# Minibinder design against the von Hippel-Lindau tumor suppressor

The target was the von Hippel-Lindau disease tumor suppressor from Elasmobranchii.

Target sequence: MPEIGNPDGGAGVGRLRSHHSRQNSFVTFCNCTGRSVRPVWINYHGQPETYAEMAAQSGRKMNTFTGHPWMFRDAISDDRLLVNGHDVFVSPPGQVNEIGQPRYIIVKITIPVYTLKERCLQVVRSLVKREDYRNLEIVRSLCDELEDHPQVLKDLQRLQQLAEQEEKSQNLE

Starting binder: QSALESLEEFEKIWKENGGKDTPVKSKKALKVAAAAANVDDEDPYAGDSWKEVYQMLKHQLRHELAQ

Modelled complex:
Amino acid sequence: MPEIGNPDGGAGVGRLRSHHSRQNSFVTFCNCTGRSVRPVWINYHGQPETYAEMAAQSGRKMNTFTGHPWMFRDAISDDRLLVNGHDVFVSPPGQVNEIGQPRYIIVKITIPVYTLKERCLQVVRSLVKREDYRNLEIVRSLCDELEDHPQVLKDLQRLQQLAEQEEKSQNLE
Amino acid sequence: QSALESLEEFEKIWKENGGKDTPVKSKKALKVAAAAANVDDEDPYAGDSWKEVYQMLKHQLRHELAQ
Repeated sequence: MPEIGNPDGGAGVGRLRSHHSRQNSFVTFCNCTGRSVRPVWINYHGQPETYAEMAAQSGRKMNTFTGHPWMFRDAISDDRLLVNGHDVFVSPPGQVNEIGQPRYIIVKITIPVYTLKERCLQVVRSLVKREDYRNLEIVRSLCDELEDHPQVLKDLQRLQQLAEQEEKSQNLE
Repeated sequence: QSALESLEEFEKIWKENGGKDTPVKSKKALKVAAAAANVDDEDPYAGDSWKEVYQMLKHQLRHELAQ
């Protein structure tokens, strides 16, 4: 569960963040996509931090901590990817076997079903330099959409706002 | 302060081995990493690259500093 945080007028402090935990978490991140994947840890201040990219179809063991949120992005384009079918993975309590060895749980990274429009934007961004978008002779609104590249920070800020909204809705009872 | 010293020693060995992000072949570096993780398992990072192991050690250090 994300910890309850107050919007305090200071940028960068959000409800979705890593919390101090004395409990280890043992995971194996599995990139089940044909893309290079950039793992993103959400730090103690709700800010994204990039970890080493994962090659297509690769796995990586990670010793992390209970309650630490992770997101996953295309390493080149920052396109949104899913982790166990969701936008965010929050590490569960780690388990050990009878002799004290960590038991690593499988966490799958997959490609979401993109709309046709978003897929087309992805293709155009891969073929055309940003400074050349205006030369495509397309309507202004489409150029604006091309320039509005995926960014994990922007998506995280939206997720922080949604978490705040859900809390307020629950408190109306 | 062994987590910070281990990270620094691992980085030093990495530079001595060329500083490229290749699979870790140095037994010295793997021993430093395993000791820092407080794992008695041999080769817990077998097959991992220098950058992968470095970032795991950094993740552990960040957690210790946040305690």

All structures and binding effects described here were computed, not measured.

## Helix 3 and the loop before it

The first candidate, E52V in the binder's helix 3, was predicted to bind much more tightly than the start and became the running best. Glu52 had formed a salt bridge with target Arg60. Valine simply rested against that arginine, and binder Met56 joined it there. The charge pair seemed dispensable, though the contacts did not explain so large a gain.

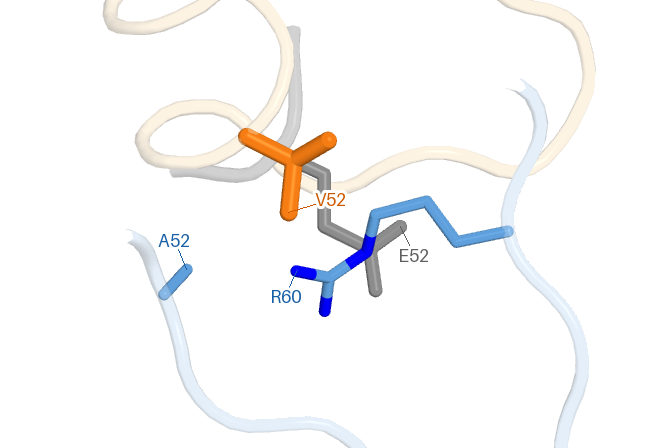
E52V beside target Ala52 and Arg60, with the old side chain gray, the new one orange and target residues blue. Throughout, dashed lines are the polar contacts of just the one model drawn; the text counts only contacts that most of the models share.

P44M/D48Q/M56Q/H63N was predicted to boost binding, and all four edits were carried forward. In the binder's loop, Met44 reached target Asn63, whereas proline had made no lasting contact. Binder Gln56 stayed against target Met62 and added a hydrogen bond to the backbone of target Asn63. The binder's own Asn63 preserved histidine's contacts with target Ser21 and Phe65. No single edit could be credited.

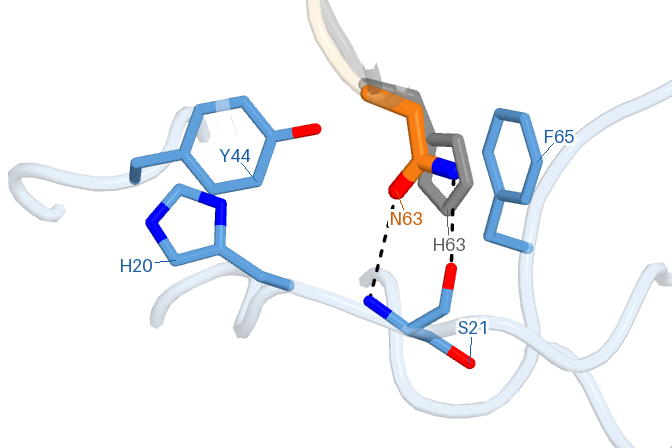
H63N among target His20, Ser21, Tyr44 and Phe65.

D41N/Q48Y/N63D/Q67S was predicted to bind more weakly than the running best. Binder Asp63 hydrogen-bonded to target His20 and Tyr44 but left Phe65 and the Ser21 backbone. Aspartate lacks asparagine's donor NH2, which may explain the switch. Binder Tyr48 gained a bond to the backbone of target Lys61, apparently without offsetting the other changes.

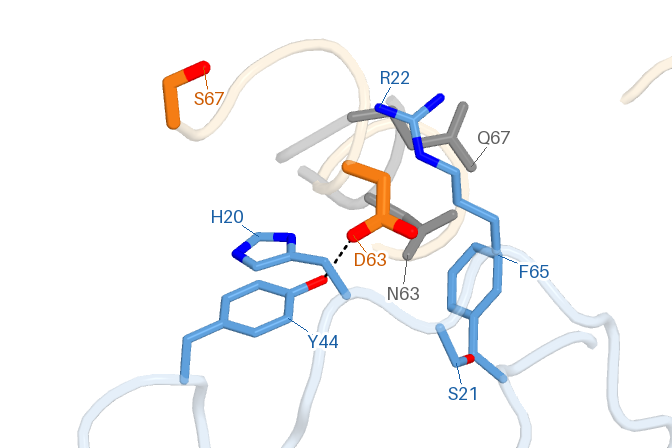
N63D/Q67S near target His20, Ser21, Arg22, Tyr44 and Phe65.

With D41L/Q48S/V52L/R62L, predicted binding diminished sharply. Binder Leu62 still lay against target Trp41 but could not replace arginine's salt bridge to target Glu49. That loss was a plausible cause, since binder Leu52 retained contact with target Arg60 and the two loop positions had hardly engaged the target.

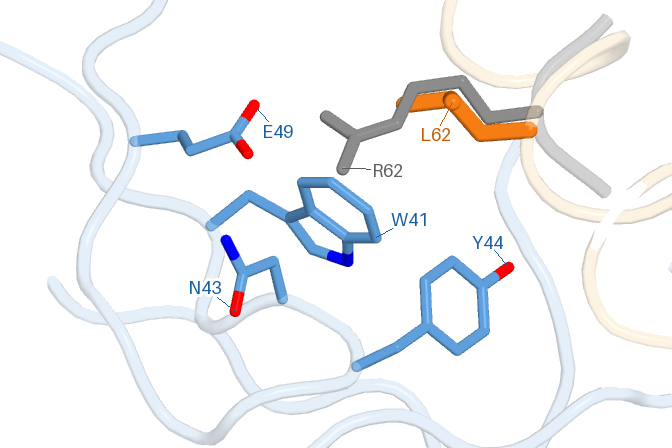
R62L beside target Trp41 and Glu49.

The reversal V52E left predicted binding about the same, so valine stayed. The salt bridge to target Arg60 returned, and binder Gln48, Gln56 and Gln60 gained hydrogen bonds to the target backbone. Valine's earlier advantage therefore seemed to depend on the surrounding binder sequence, which had since changed.

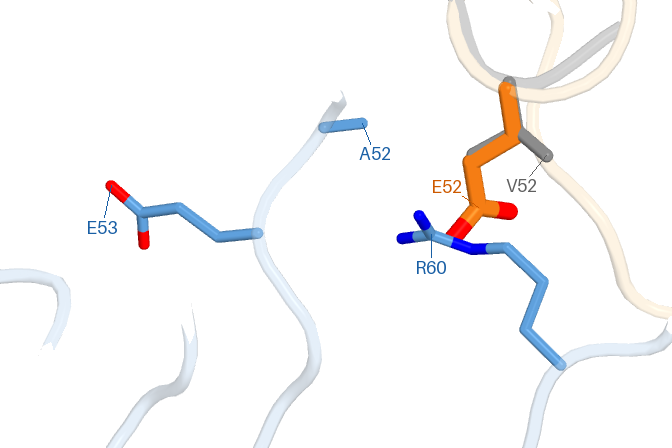
V52E near target Ala52, Glu53 and Arg60.

M44P/Q48Y/Q56M/N63D was predicted to bind far more weakly. The binder could not be placed reliably on the target, so no new contacts could be read. The edits removed the binder's Met44 side chain and the amides of Gln56 and Asn63, perhaps too many points of attachment at once.

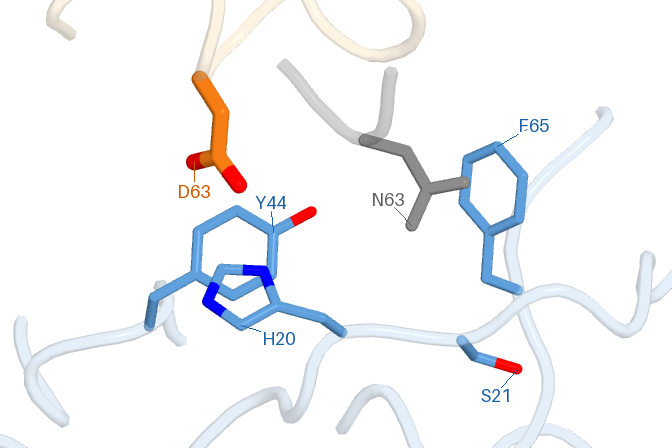
N63D, with the variant superimposed on the earlier design's pose, near target His20, Ser21, Tyr44 and Phe65.

D41K/Q56I/N63L/A66Y also greatly diminished predicted binding and left the binder's placement uncertain. Isoleucine and leucine side chains cannot hydrogen-bond to the target backbone as binder Gln56 and Asn63 had, and tyrosine added bulk where alanine had met target His20. Either change might have contributed.

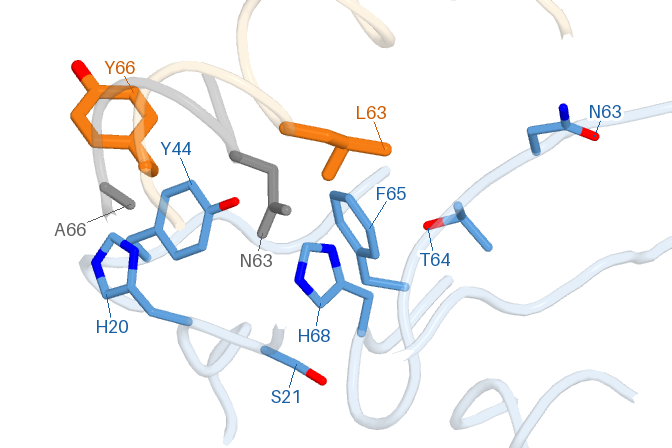
N63L/A66Y with target His20, Ser21, Tyr44 and Phe65.

## Around target Phe26, Pro102 and Glu49

V39T/D40G/S49T/R62K was predicted to bind more tightly and became the running best. Binder Thr39 settled against target Phe26 and Pro102, where valine had made no consistent contact. Further along the loop, Met44 shifted onto target Lys61 and Tyr104, and binder Gln48 bonded to the backbone of that lysine. Binder Lys62 kept arginine's contacts with target Trp41 and Glu49. A better-seated loop may have accounted for the gain, although binder Gly40 and Thr49 had no stable partners themselves.

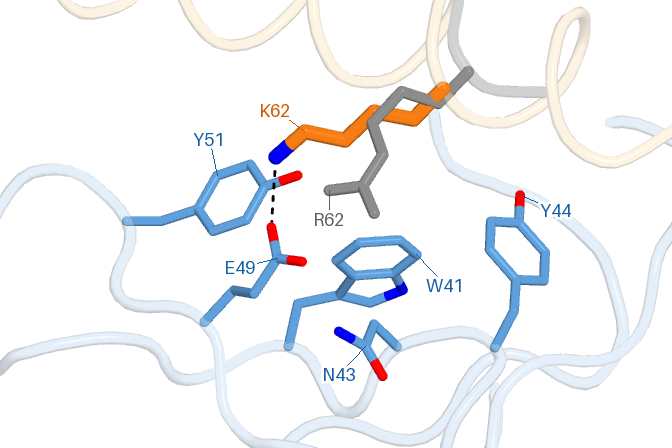
R62K beside target Trp41, Glu49 and Tyr51.

T39N/A66L was predicted to diminish binding. Binder Asn39 lost target Phe26 and only grazed Pro102. Despite its size, binder Leu66 merely brushed target His20, whereas alanine had fitted against both His20 and Tyr44. Two hydrogen bonds to the backbone of target Lys61 also disappeared.

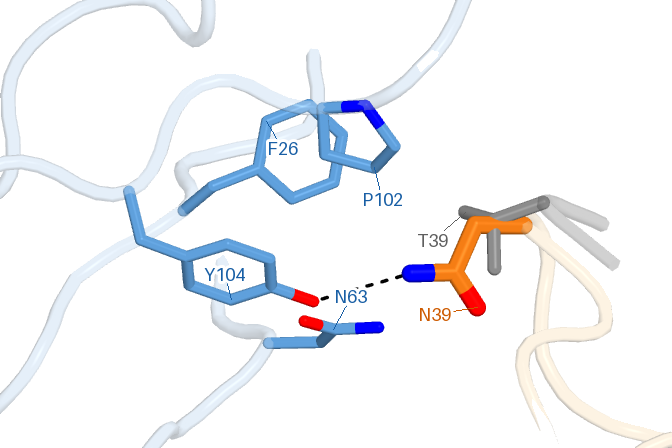
T39N near target Phe26, Asn63, Pro102 and Tyr104.

## Around target Ser21 and Phe65

For M44Q/Q56M/Q60E/N63Q, the prediction was weaker binding. Binder Gln63 kept asparagine's hydrogen bonds to target Ser21 and Tyr44, and binder Glu60 stayed on target Phe65. However, binder Gln44 traded methionine's packing for hydrogen bonds, and binder Met56 and Gln48 no longer bonded to the backbone of target Lys61. The cost may thus have arisen along that strand.

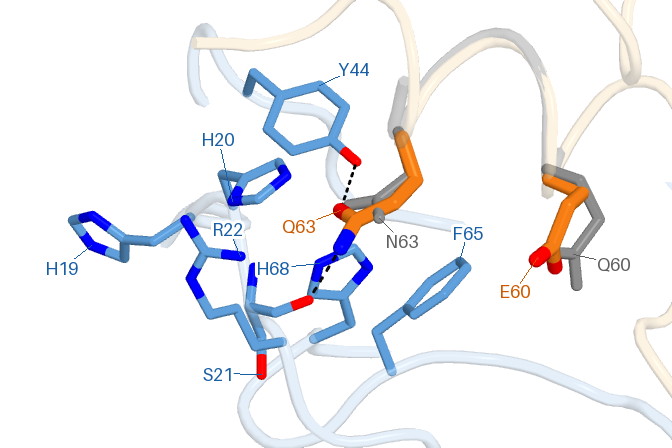
N63Q/Q60E among target His20, Ser21, Tyr44 and Phe65.

Q48M/N63V was predicted to bind much more weakly. Both new side chains still touched the target, Met48 at Lys61 and Val63 at Phe65, but the old hydrogen bonds to target Tyr44 and the Ser21 and Lys61 backbones were gone. Nonpolar contact appeared to be a poor substitute at one or both sites, possibly because it shields polar groups from water without giving them a partner.

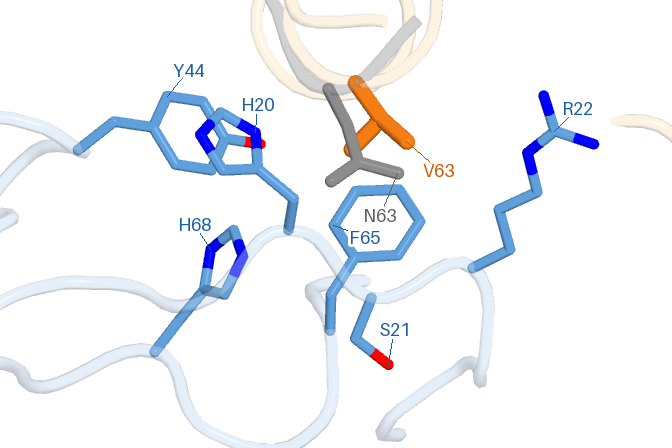
N63V near target Ser21, Tyr44 and Phe65.

M44F/N63W/A66V/Q67Y diminished predicted binding. Binder Trp63 spread over target His20, Ser21 and Phe65 and kept a bond to the Ser21 backbone, but lost the one to Tyr44. Binder Phe44 missed target Met62, which the more flexible methionine had reached, while binder Val66 and Tyr67 found no new partners. The added bulk seemed to offer little.

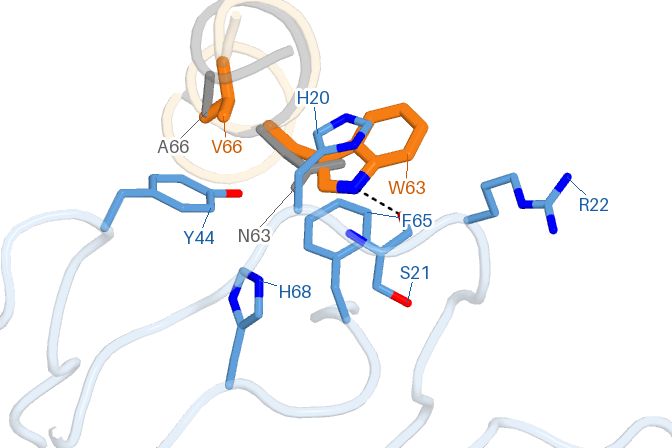
N63W/A66V among target His20, Ser21, Tyr44 and Phe65.

## Around target Tyr51, and the binder's helices

T39V/D41N/Q55L/Q67Y was predicted to bind more weakly. Binder Gln55 had hydrogen-bonded to the backbone of target Thr50 and Ala52 while lying against Tyr51, and leucine could supply only packing. Binder Val39 also lost target Pro102, so the cost may have been shared.

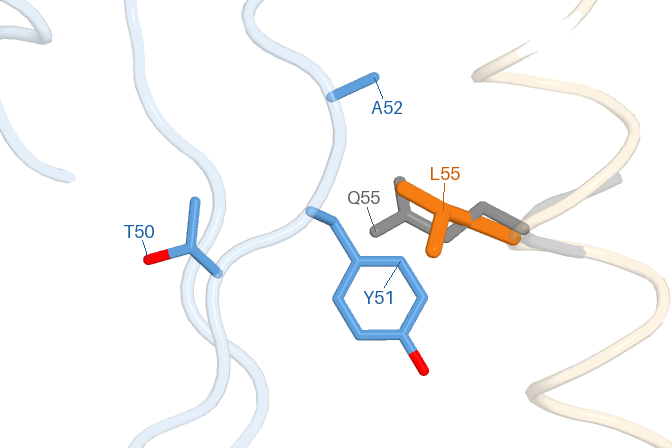
Q55L beside target Thr50, Tyr51 and Ala52.

Predicted binding fell steeply with A37I/Q55L/A66G/Q67N. Binder Leu55 again lacked the backbone bonds, and binder Gly66 and Asn67 made only glancing contact with target His20 and Tyr44. Binder Ile37 remained marginal, as alanine had been. Since the previous candidate also carried Q55L, the larger drop presumably reflected the accompanying edits, perhaps glycine loosening the helix end.

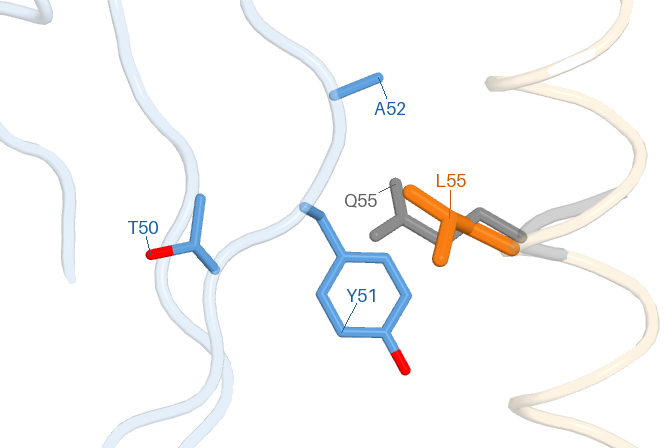
Q55L in this candidate, with target Thr50, Tyr51 and Ala52.

H59M/Q60Y/K62E/Q67E was predicted to diminish binding. Binder His59 had nestled among target Trp41, Tyr51, Met62, Thr64, Phe65 and Trp70, hydrogen-bonding to Tyr51 and Thr64. Methionine reached only part of this pocket and made neither bond. Binder Glu62 put a negative charge near target Glu49, and a new salt bridge from binder Glu67 to target Arg22 apparently did not compensate.

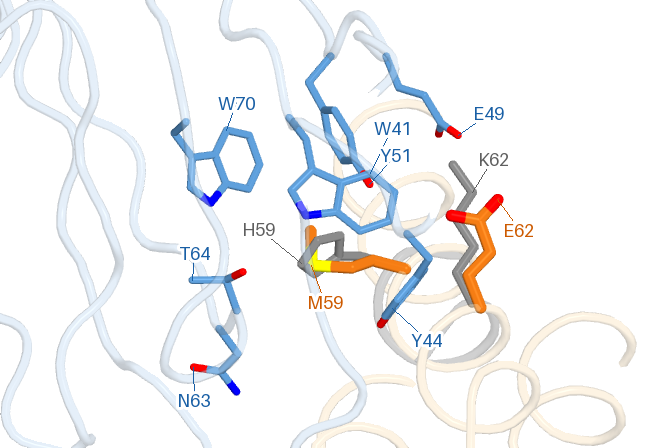
H59M/K62E among target Trp41, Glu49, Tyr51, Thr64 and Trp70.

F10Y/Y54E was predicted to boost binding and became the running best. Neither binder position, in helices 1 and 3 respectively, held a lasting contact with the target before or after. The contacts did not explain the gain, though an effect on the binder's own fold was possible.

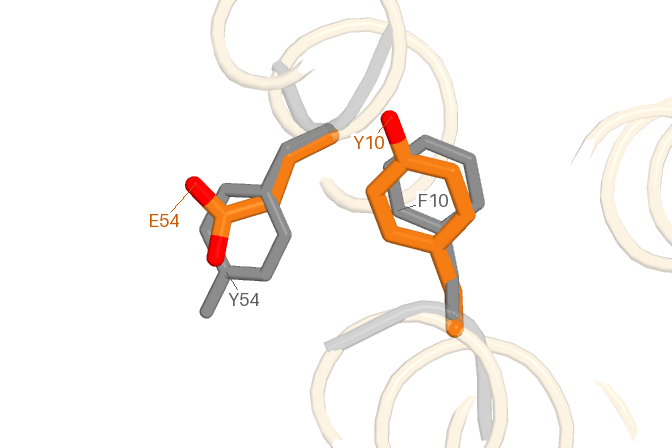
F10Y/Y54E, with no target residue close enough to be drawn.

A37G/Q55I was predicted to bind far more weakly. Binder Ile55 touched target Tyr51, Ala52 and Met62 but forfeited glutamine's backbone bonds, and the bonds to the backbone of target Lys61 vanished too. Binder Gly37 gained a hydrogen bond from its backbone to target Asn63, yet may have destabilized helix 2. Together with the leucine candidates, this suggested that the amide of Gln55 mattered, although it was never edited alone.

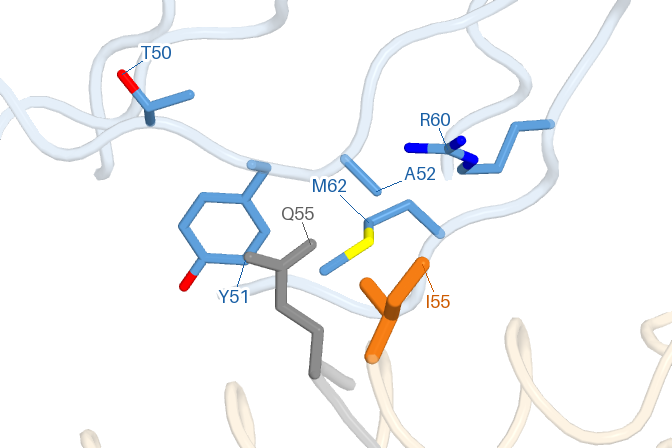
Q55I near target Thr50, Tyr51, Ala52 and Met62.

## The whole interface

The overall best design carried F10Y/V39T/D40G/P44M/D48Q/S49T/E52V/Y54E/M56Q/R62K/H63N and was predicted to bind much more tightly than the start.

Final binder: QSALESLEEYEKIWKENGGKDTPVKSKKALKVAAAAANTGDEDMYAGQTWKVVEQQLKHQLKNELAQ

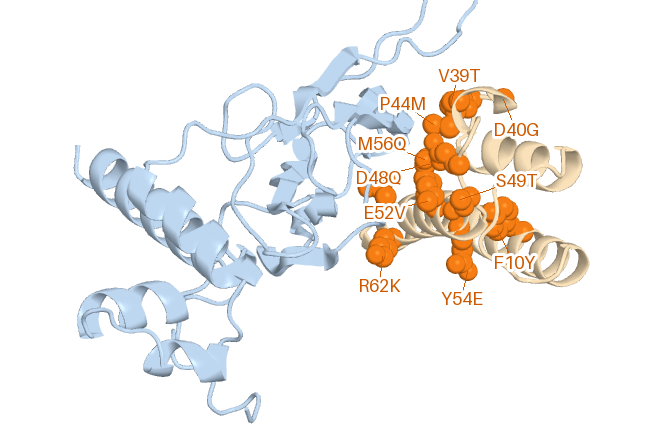
The final complex, with the target pale blue, the binder pale orange and side chains that differ from the start as orange spheres.

The predictions favored a helix that paired packing with hydrogen bonds, particularly to the target's backbone. Binder amides supplied many of these: Gln55 to target Thr50 and Ala52, Gln56 to target Lys61 and Asn63, and the binder's Asn63 to target Ser21 and the Tyr44 side chain. The favored helix also had histidine at 59 in the aromatic pocket, lysine or arginine at 62 facing target Glu49, and a small alanine at 66. Position 52, beside target Arg60, accepted valine or glutamate once the surrounding sequence had changed.

In the binder's loop, the predictions favored Thr39 against target Phe26 and Pro102, a flexible, nonpolar Met44 against target Lys61, Met62 and Tyr104, and Gln48 bonded to the backbone of target Lys61.

They disfavored candidates with aliphatic residues at binder positions 55 or 63, aspartate at 63, a neutral or acidic residue at 62, or glycine or larger side chains in place of Ala66. Because these edits came in groups, each preference is an inference from the pattern across candidates.